Q: What chemical problem does this site pose for a binder?

A: The target, a CVNH domain-containing protein from Alphaproteobacteria, presents a tryptophan, a strand surface with an aspartate nearby, and a glycine-rich loop. A binder has to cover greasy surfaces, complement charges and hold a loop that offers mostly backbone. The structures and effects on binding described here are a model's informed guesses, not measurements.

Q: Here is the target: MRIALLLALGCATPAAADVWTFETPSENIQCVVGMGHDSSDLECTIIERHGPPAAARPAGCTSDWGHTFLMYDRGPVRMSCAPVNAGRGGFDRADYGVTGEFGGFTCHSSREGLECRNLDGHGFFLSRARQTVF

And here is the starting design, a 66-residue minibinder: MYVEVTEEKVKEIAKKRGFKLASLFYISPDLAILTFVRYVGGKEEVMEVIYDALNRRYYVDERYLQ

Backbone model:
């Protein structure tokens, strides 16, 4: 994409508003973005993970835990008790070293992992070795 | 009847009609349902879009192409 050319022209960045799905290069972290008029939400799933979950499994959670993280463009992160649902192909790729801004979220992909933040500074960091919520 | 459309057409339909992507669910590794929602007169309307992830093809009910 000719983003570098846009710097001189002051071109609007409609590509940021068009992001719906993306994944890290290893395809181990897959994200879905819902962008609405009044609010946006981001849901990321890490497929293979190690170590303790970022928060203790809630009582009554009989499904997969520690894999799915969601937040609105403002407010705290929530984790989901749900089966890991993942597919192959079709996701835009968040290459290592790239920072994307969309729907009130800022996400940075690196070899260490994926970090996403919302407008309140809440967010998560996901890697195979470690998952944290902040 | 579902018909094949481009991803850009799905985005255009969603924006024009006020739908927000509410979920993506893989029925199989290669096939997903995108569920879009909007509220009309306080009632929820759902548009389900079929995504063939293997071939990167989208399908939408033709009533949304009016």

What happens when the binder's Tyr26 changes to Ser?

A: The candidate underperforms the start by a wide margin in silico. Tyr26, in strand 2, makes a backbone hydrogen bond to target Asn85 and lies against target Ala86, Gly87 and Phe91. With serine, no reliable pose emerges, presumably because it cannot cover that surface.

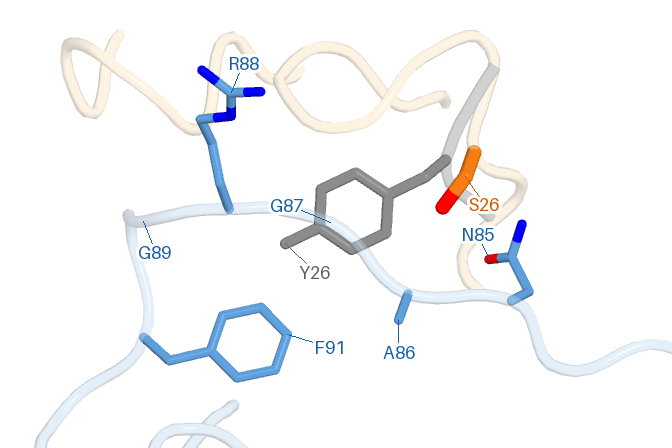
Tyr26 to Ser near target Asn85 and Phe91, with the old side chain gray, the new one orange and target residues blue. Throughout, dashed lines are the polar contacts of just the one model drawn; the text goes by what most predictions agree on, which may be fewer bonds.

Q: What about Ala53 to Gln?

A: It underperforms badly in silico. This binder loop alanine only grazes target Arg88, Gly89 and Gly90, yet glutamine leaves the placement uncertain. There may be little room for a longer side chain.

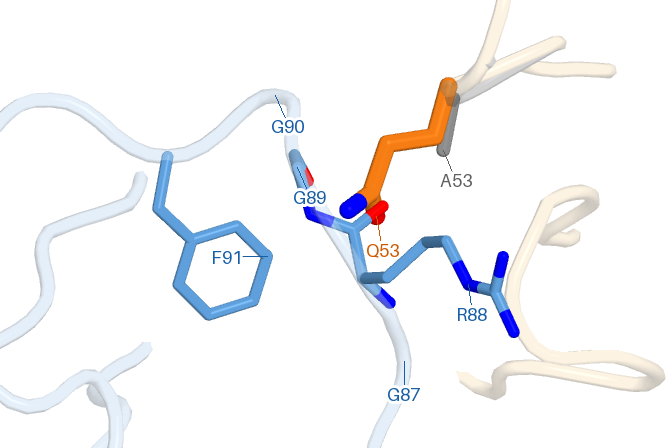
Ala53 to Gln beside target Arg88, Gly89 and Gly90.

Q: And Tyr26 to Phe with Pro29 to Phe?

A: The pair heavily underperforms in silico, with no dependable pose. Position 26 keeps its ring but loses its hydroxyl, while the binder loop loses a proline whose backbone hydrogen-bonds to that of target Arg88. Either change could be responsible.

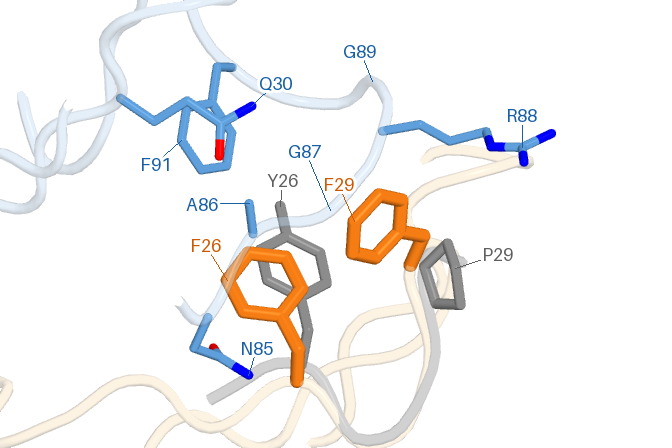
Tyr26 to Phe and Pro29 to Phe near target Asn85, Arg88 and Phe91.

Q: How does Phe25 to Ser fare with Tyr26 to Met?

A: In silico it underperforms the start. Phe25 rests against target Asn85, so two neighboring rings facing the target's loop disappear together, and the binder has no clear placement. Their separate costs are unknown.

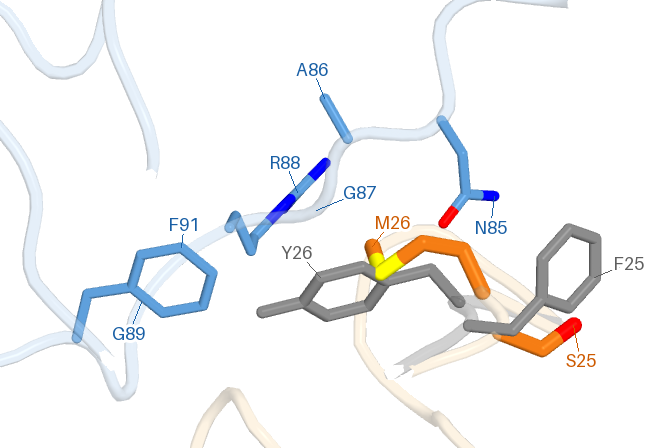
Phe25 to Ser and Tyr26 to Met near target Asn85 and Phe91.

Q: What does Val10 to Ile do?

A: This candidate underperforms in silico. Val10, in helix 1, touches target Trp20. Isoleucine is similarly greasy, but its predicted pose is unreliable, suggesting that one extra carbon crowds the spot.

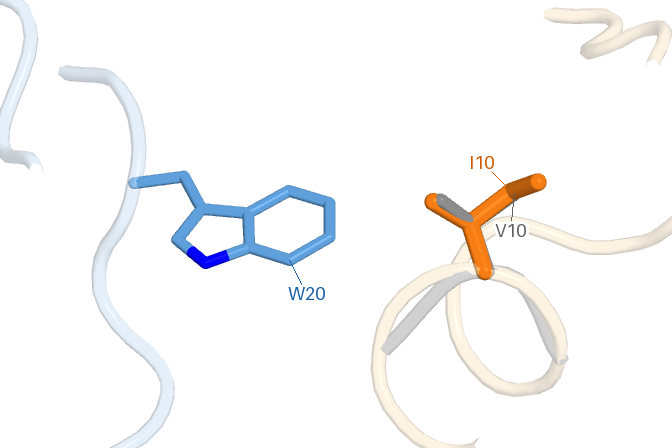
Val10 to Ile beside target Trp20.

Q: What about Pro29 to Gln?

A: It underperforms sharply in silico, and the model cannot settle on a pose. Glutamine could in principle make the same backbone bond to target Arg88, so proline's rigid ring probably matters by shaping the binder's loop.

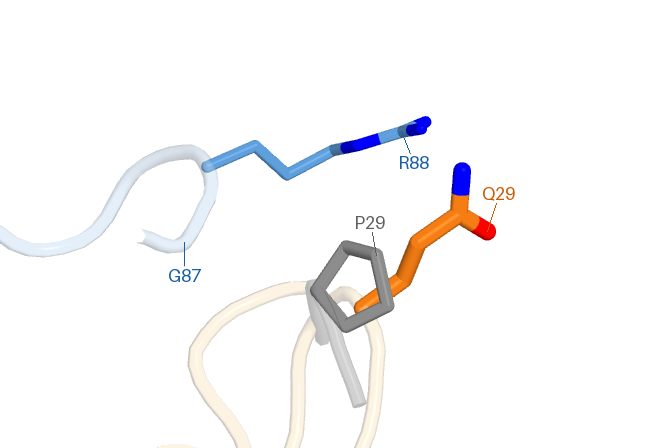
Pro29 to Gln near target Gly87 and Arg88.

Q: And Val10 to Thr with Lys11 to Gln?

A: Together they underperform greatly in silico. Both helix residues touch target Trp20, and Lys11 also contacts target Asp18, hydrogen-bonding to its backbone. The candidate makes position 10 more polar, removes a positive charge and yields no trustworthy pose.

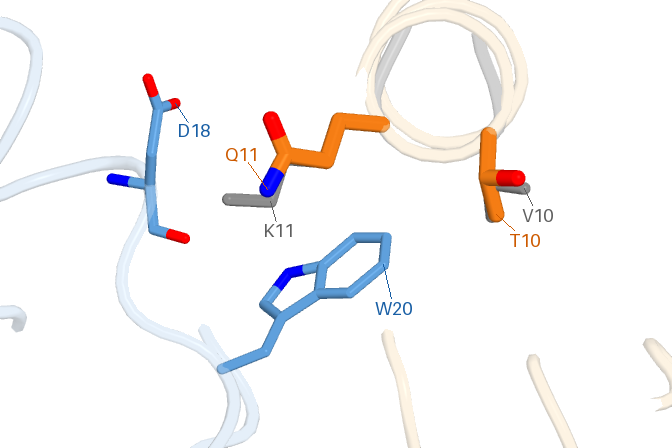
Val10 to Thr and Lys11 to Gln near target Asp18 and Trp20.

Q: What does Val10 to Thr do alone?

A: It outperforms the start in silico and becomes the best design so far. Threonine, about valine's size, keeps the contact with target Trp20, while binder Arg56 gains a hydrogen bond to the backbone of target Phe91. A small adjustment in fit may be responsible, though no contact shows a role for the new hydroxyl. The result also points to Lys11 to Gln as the liability in the previous pair.

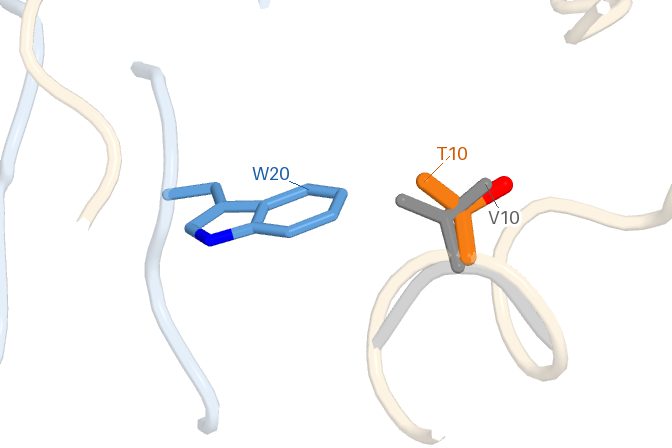
Val10 to Thr beside target Trp20.

Q: With Thr10 carried forward, what about Ser23 to His?

A: In silico it greatly underperforms the best design so far. Ser23, in strand 2, just brushes target Val32. Histidine instead meets target Thr99 and hydrogen-bonds to target Glu101, in a shifted pose. Binder Thr10 loses target Trp20, and binder Lys20 loses target Gly34 and Met35, so the new bond seems to come at the expense of established contacts.

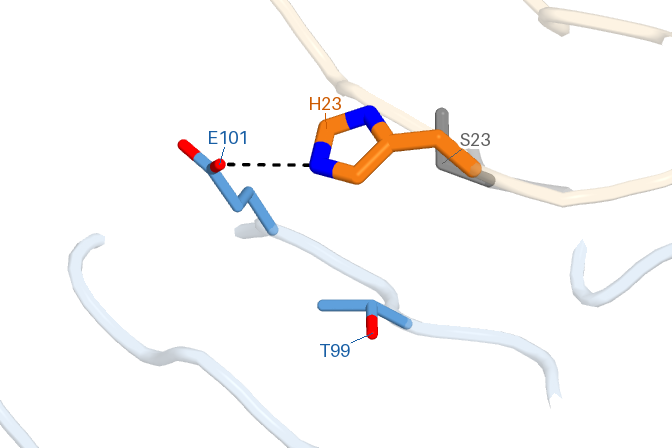
Ser23 to His with target Thr99 and Glu101.

Q: And Phe25 to Tyr with Tyr26 to Ile?

A: This combination underperforms severely in silico, leaving the pose in doubt. In the best design so far, both rings touch target Asn85, and Tyr26 also hydrogen-bonds to the backbone of target Gly89. Isoleucine has neither tyrosine's reach nor its hydroxyl, although the change at 25 may contribute too.

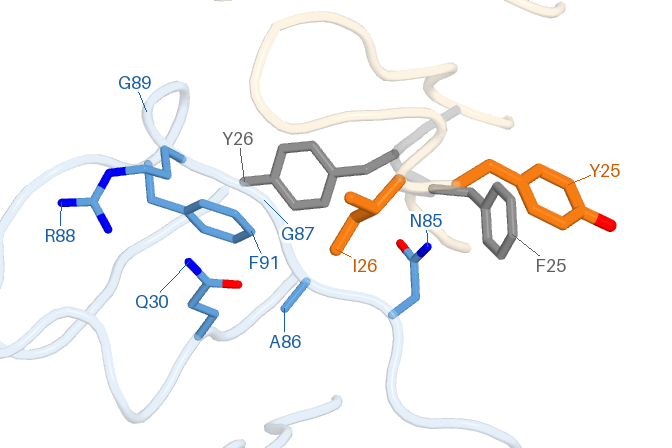
Phe25 to Tyr and Tyr26 to Ile near target Asn85, Gly89 and Phe91.

Q: How about Lys20 to Arg with Leu21 to Met?

A: The candidate underperforms by a lot in silico. In strand 2, arginine keeps lysine's salt bridge to target Asp41 and its contact with Gly36, but loses Gly34 and Met35. Methionine, like leucine, touches target Trp20 and Val32. Lysine's slimmer tip may fit better, but neither change is isolated.

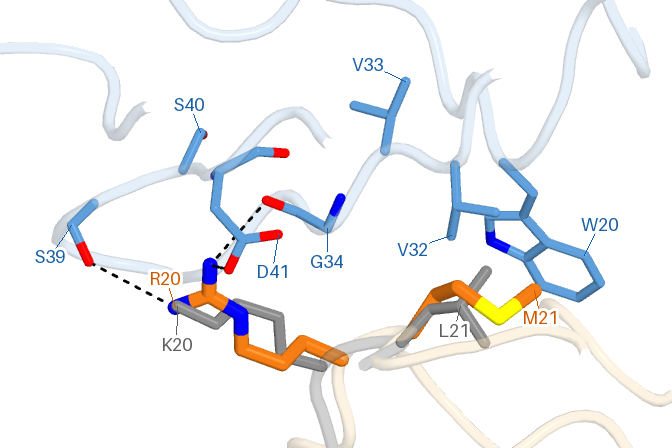
Lys20 to Arg and Leu21 to Met near target Trp20, Val32 and Asp41.

Q: What about Leu21 to Val with Phe36 to Ile?

A: The pair outperforms the best design so far in silico and takes its place. Val21 keeps target Trp20 but gives up Val32, while Ile36, in strand 3, loses phenylalanine's contact with Trp20 and has no consistent partner. Elsewhere, binder Ala14 gains target Trp20, Leu24 gains target Val32 and Pro29 settles against target Arg88, though Tyr26 no longer nestles against target Asn85. Smaller side chains may let the surfaces fit more closely, but the credit belongs to the pair.

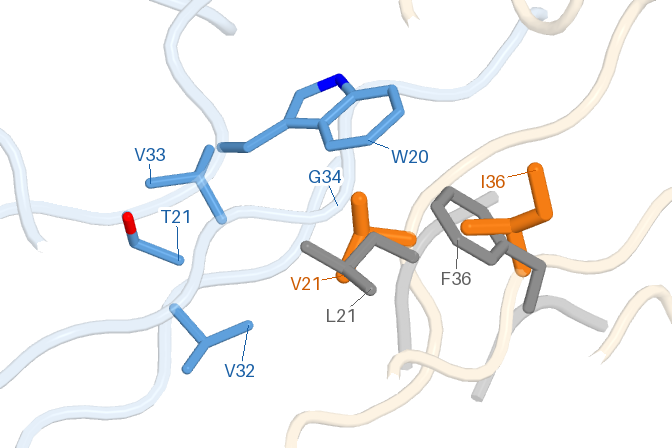
Leu21 to Val and Phe36 to Ile near target Trp20 and Val32.

Q: Keeping Thr10, Val21 and Ile36, what about Phe25 to His with Pro29 to Gln?

A: In silico this underperforms markedly, without a credible pose. A more polar ring replaces the one against target Asn85, and the proline beside target Arg88 is gone. Pro29 to Gln was already costly alone, so this says little about histidine.

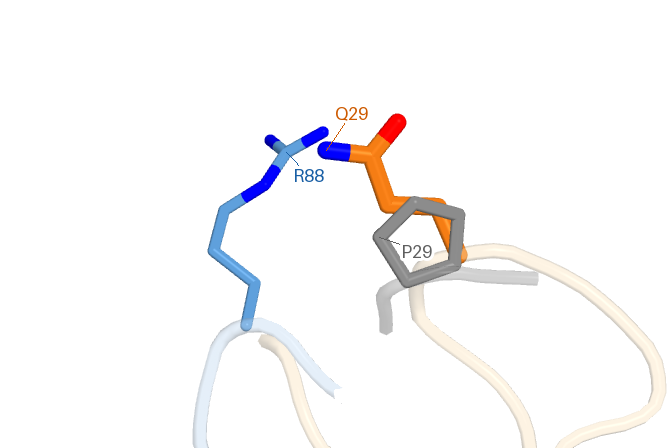
Pro29 to Gln beside target Arg88.

Q: And Lys11 to Arg?

A: It strongly underperforms in silico. Arginine keeps the hydrogen bond to the backbone of target Asp18 and the contact with Trp20, and even rests against Asp18. These contacts do not explain the drop, but positive charge alone is evidently insufficient.

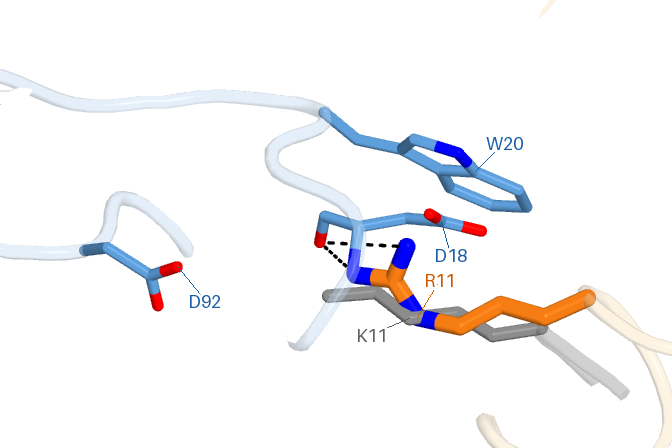
Lys11 to Arg near target Asp18, Trp20 and Asp92.

Q: What happens with Tyr26 to Gly?

A: The candidate underperforms by far in silico, and its placement is unresolved. Glycine removes the side chain lying against target Ala86, Gly87 and Phe91, and its flexibility may loosen the strand that hydrogen-bonds to target Asn85.

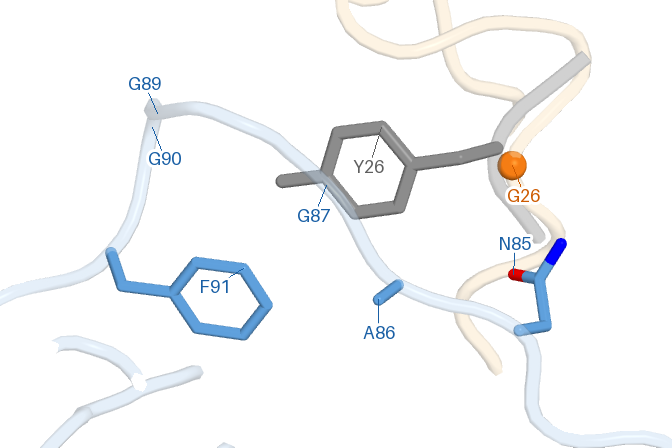
Tyr26 to Gly near target Asn85, Gly87 and Phe91.

Q: And Lys20 to Asp?

A: It underperforms steeply in silico, with no convincing pose. Lysine stretches across target Gly34, Met35 and Gly36 and pairs with Asp41. Aspartate is shorter and would likely turn that attraction into repulsion.

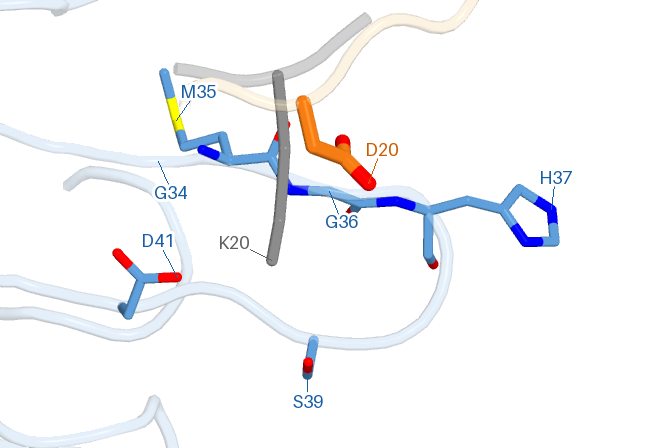
Lys20 to Asp near target Gly34, Met35, Gly36 and Asp41.

Q: What about Lys11 to Phe?

A: In silico it underperforms substantially, and no firm pose appears. A ring might seem a natural neighbor for target Trp20, but it cannot donate a side-chain hydrogen bond to the backbone of target Asp18. Given arginine's result, lysine's slender shape probably counts as well.

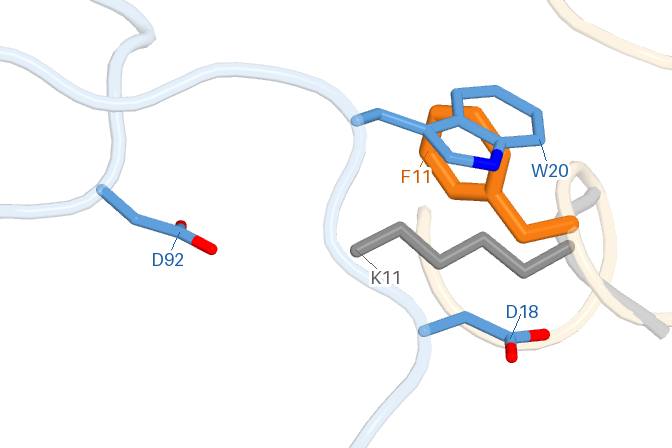
Lys11 to Phe near target Asp18 and Trp20.

Q: And Lys11 to Leu with Tyr26 to Leu?

A: The two underperform by a large margin in silico, leaving the pose undetermined. Leucine offers greasy surface, but its side chain cannot hydrogen-bond to the backbone of target Asp18 or Gly89. Both losses may contribute.

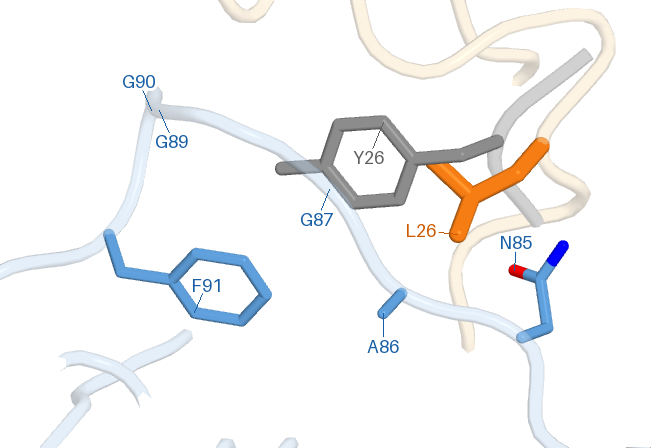
Lys11 to Leu and Tyr26 to Leu, with target Asn85, Gly89 and Phe91.

Q: Which design is best overall?

A: The one combining Val10 to Thr, Leu21 to Val and Phe36 to Ile. It far outperforms the start in silico, with a confidently predicted interface. Its sequence is: MYVEVTEEKTKEIAKKRGFKVASLFYISPDLAILTIVRYVGGKEEVMEVIYDALNRRYYVDERYLQ

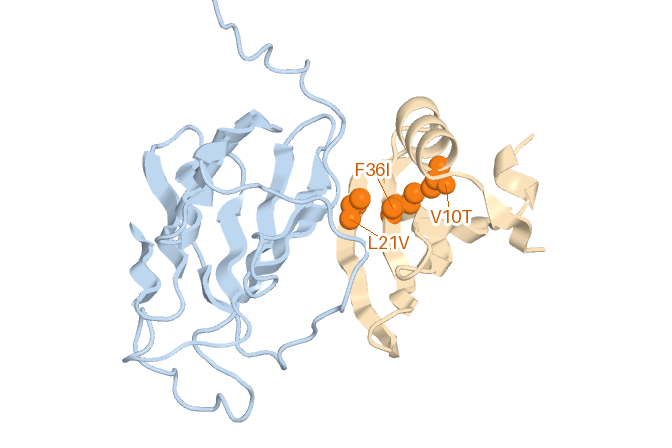
The final complex, with the target pale blue, the binder pale orange and side chains that differ from the start as orange spheres.

Q: What does this target want from a binder?

A: Around target Trp20, the predictions favor modestly sized side chains: binder Thr10, Ala14, Val21 and Leu34, with Ile36 accompanying Val21. They favor lysine at binder position 11, reaching the backbone of target Asp18, and at 20, pairing with target Asp41. Binder Leu24 covers target Val32 and Phe91.

Along the target's glycine-rich loop, they favor binder Tyr26, with its ring and hydrogen bonds, and a rigid Pro29. Binder Phe25 touches target Asn85, Tyr51 hydrogen-bonds to the backbone of target Gly90, and Asp30 and Arg56 form salt bridges with target Arg88 and Asp92, though none of these four is changed alone. Binder Glu7 sits near the like-charged target Asp92, with an untested effect.

The predictions argue against extra bulk at binder positions 10, 23 and 53, a negative charge at 20, and replacing Lys11, Tyr26 or Pro29, even with a close chemical relative.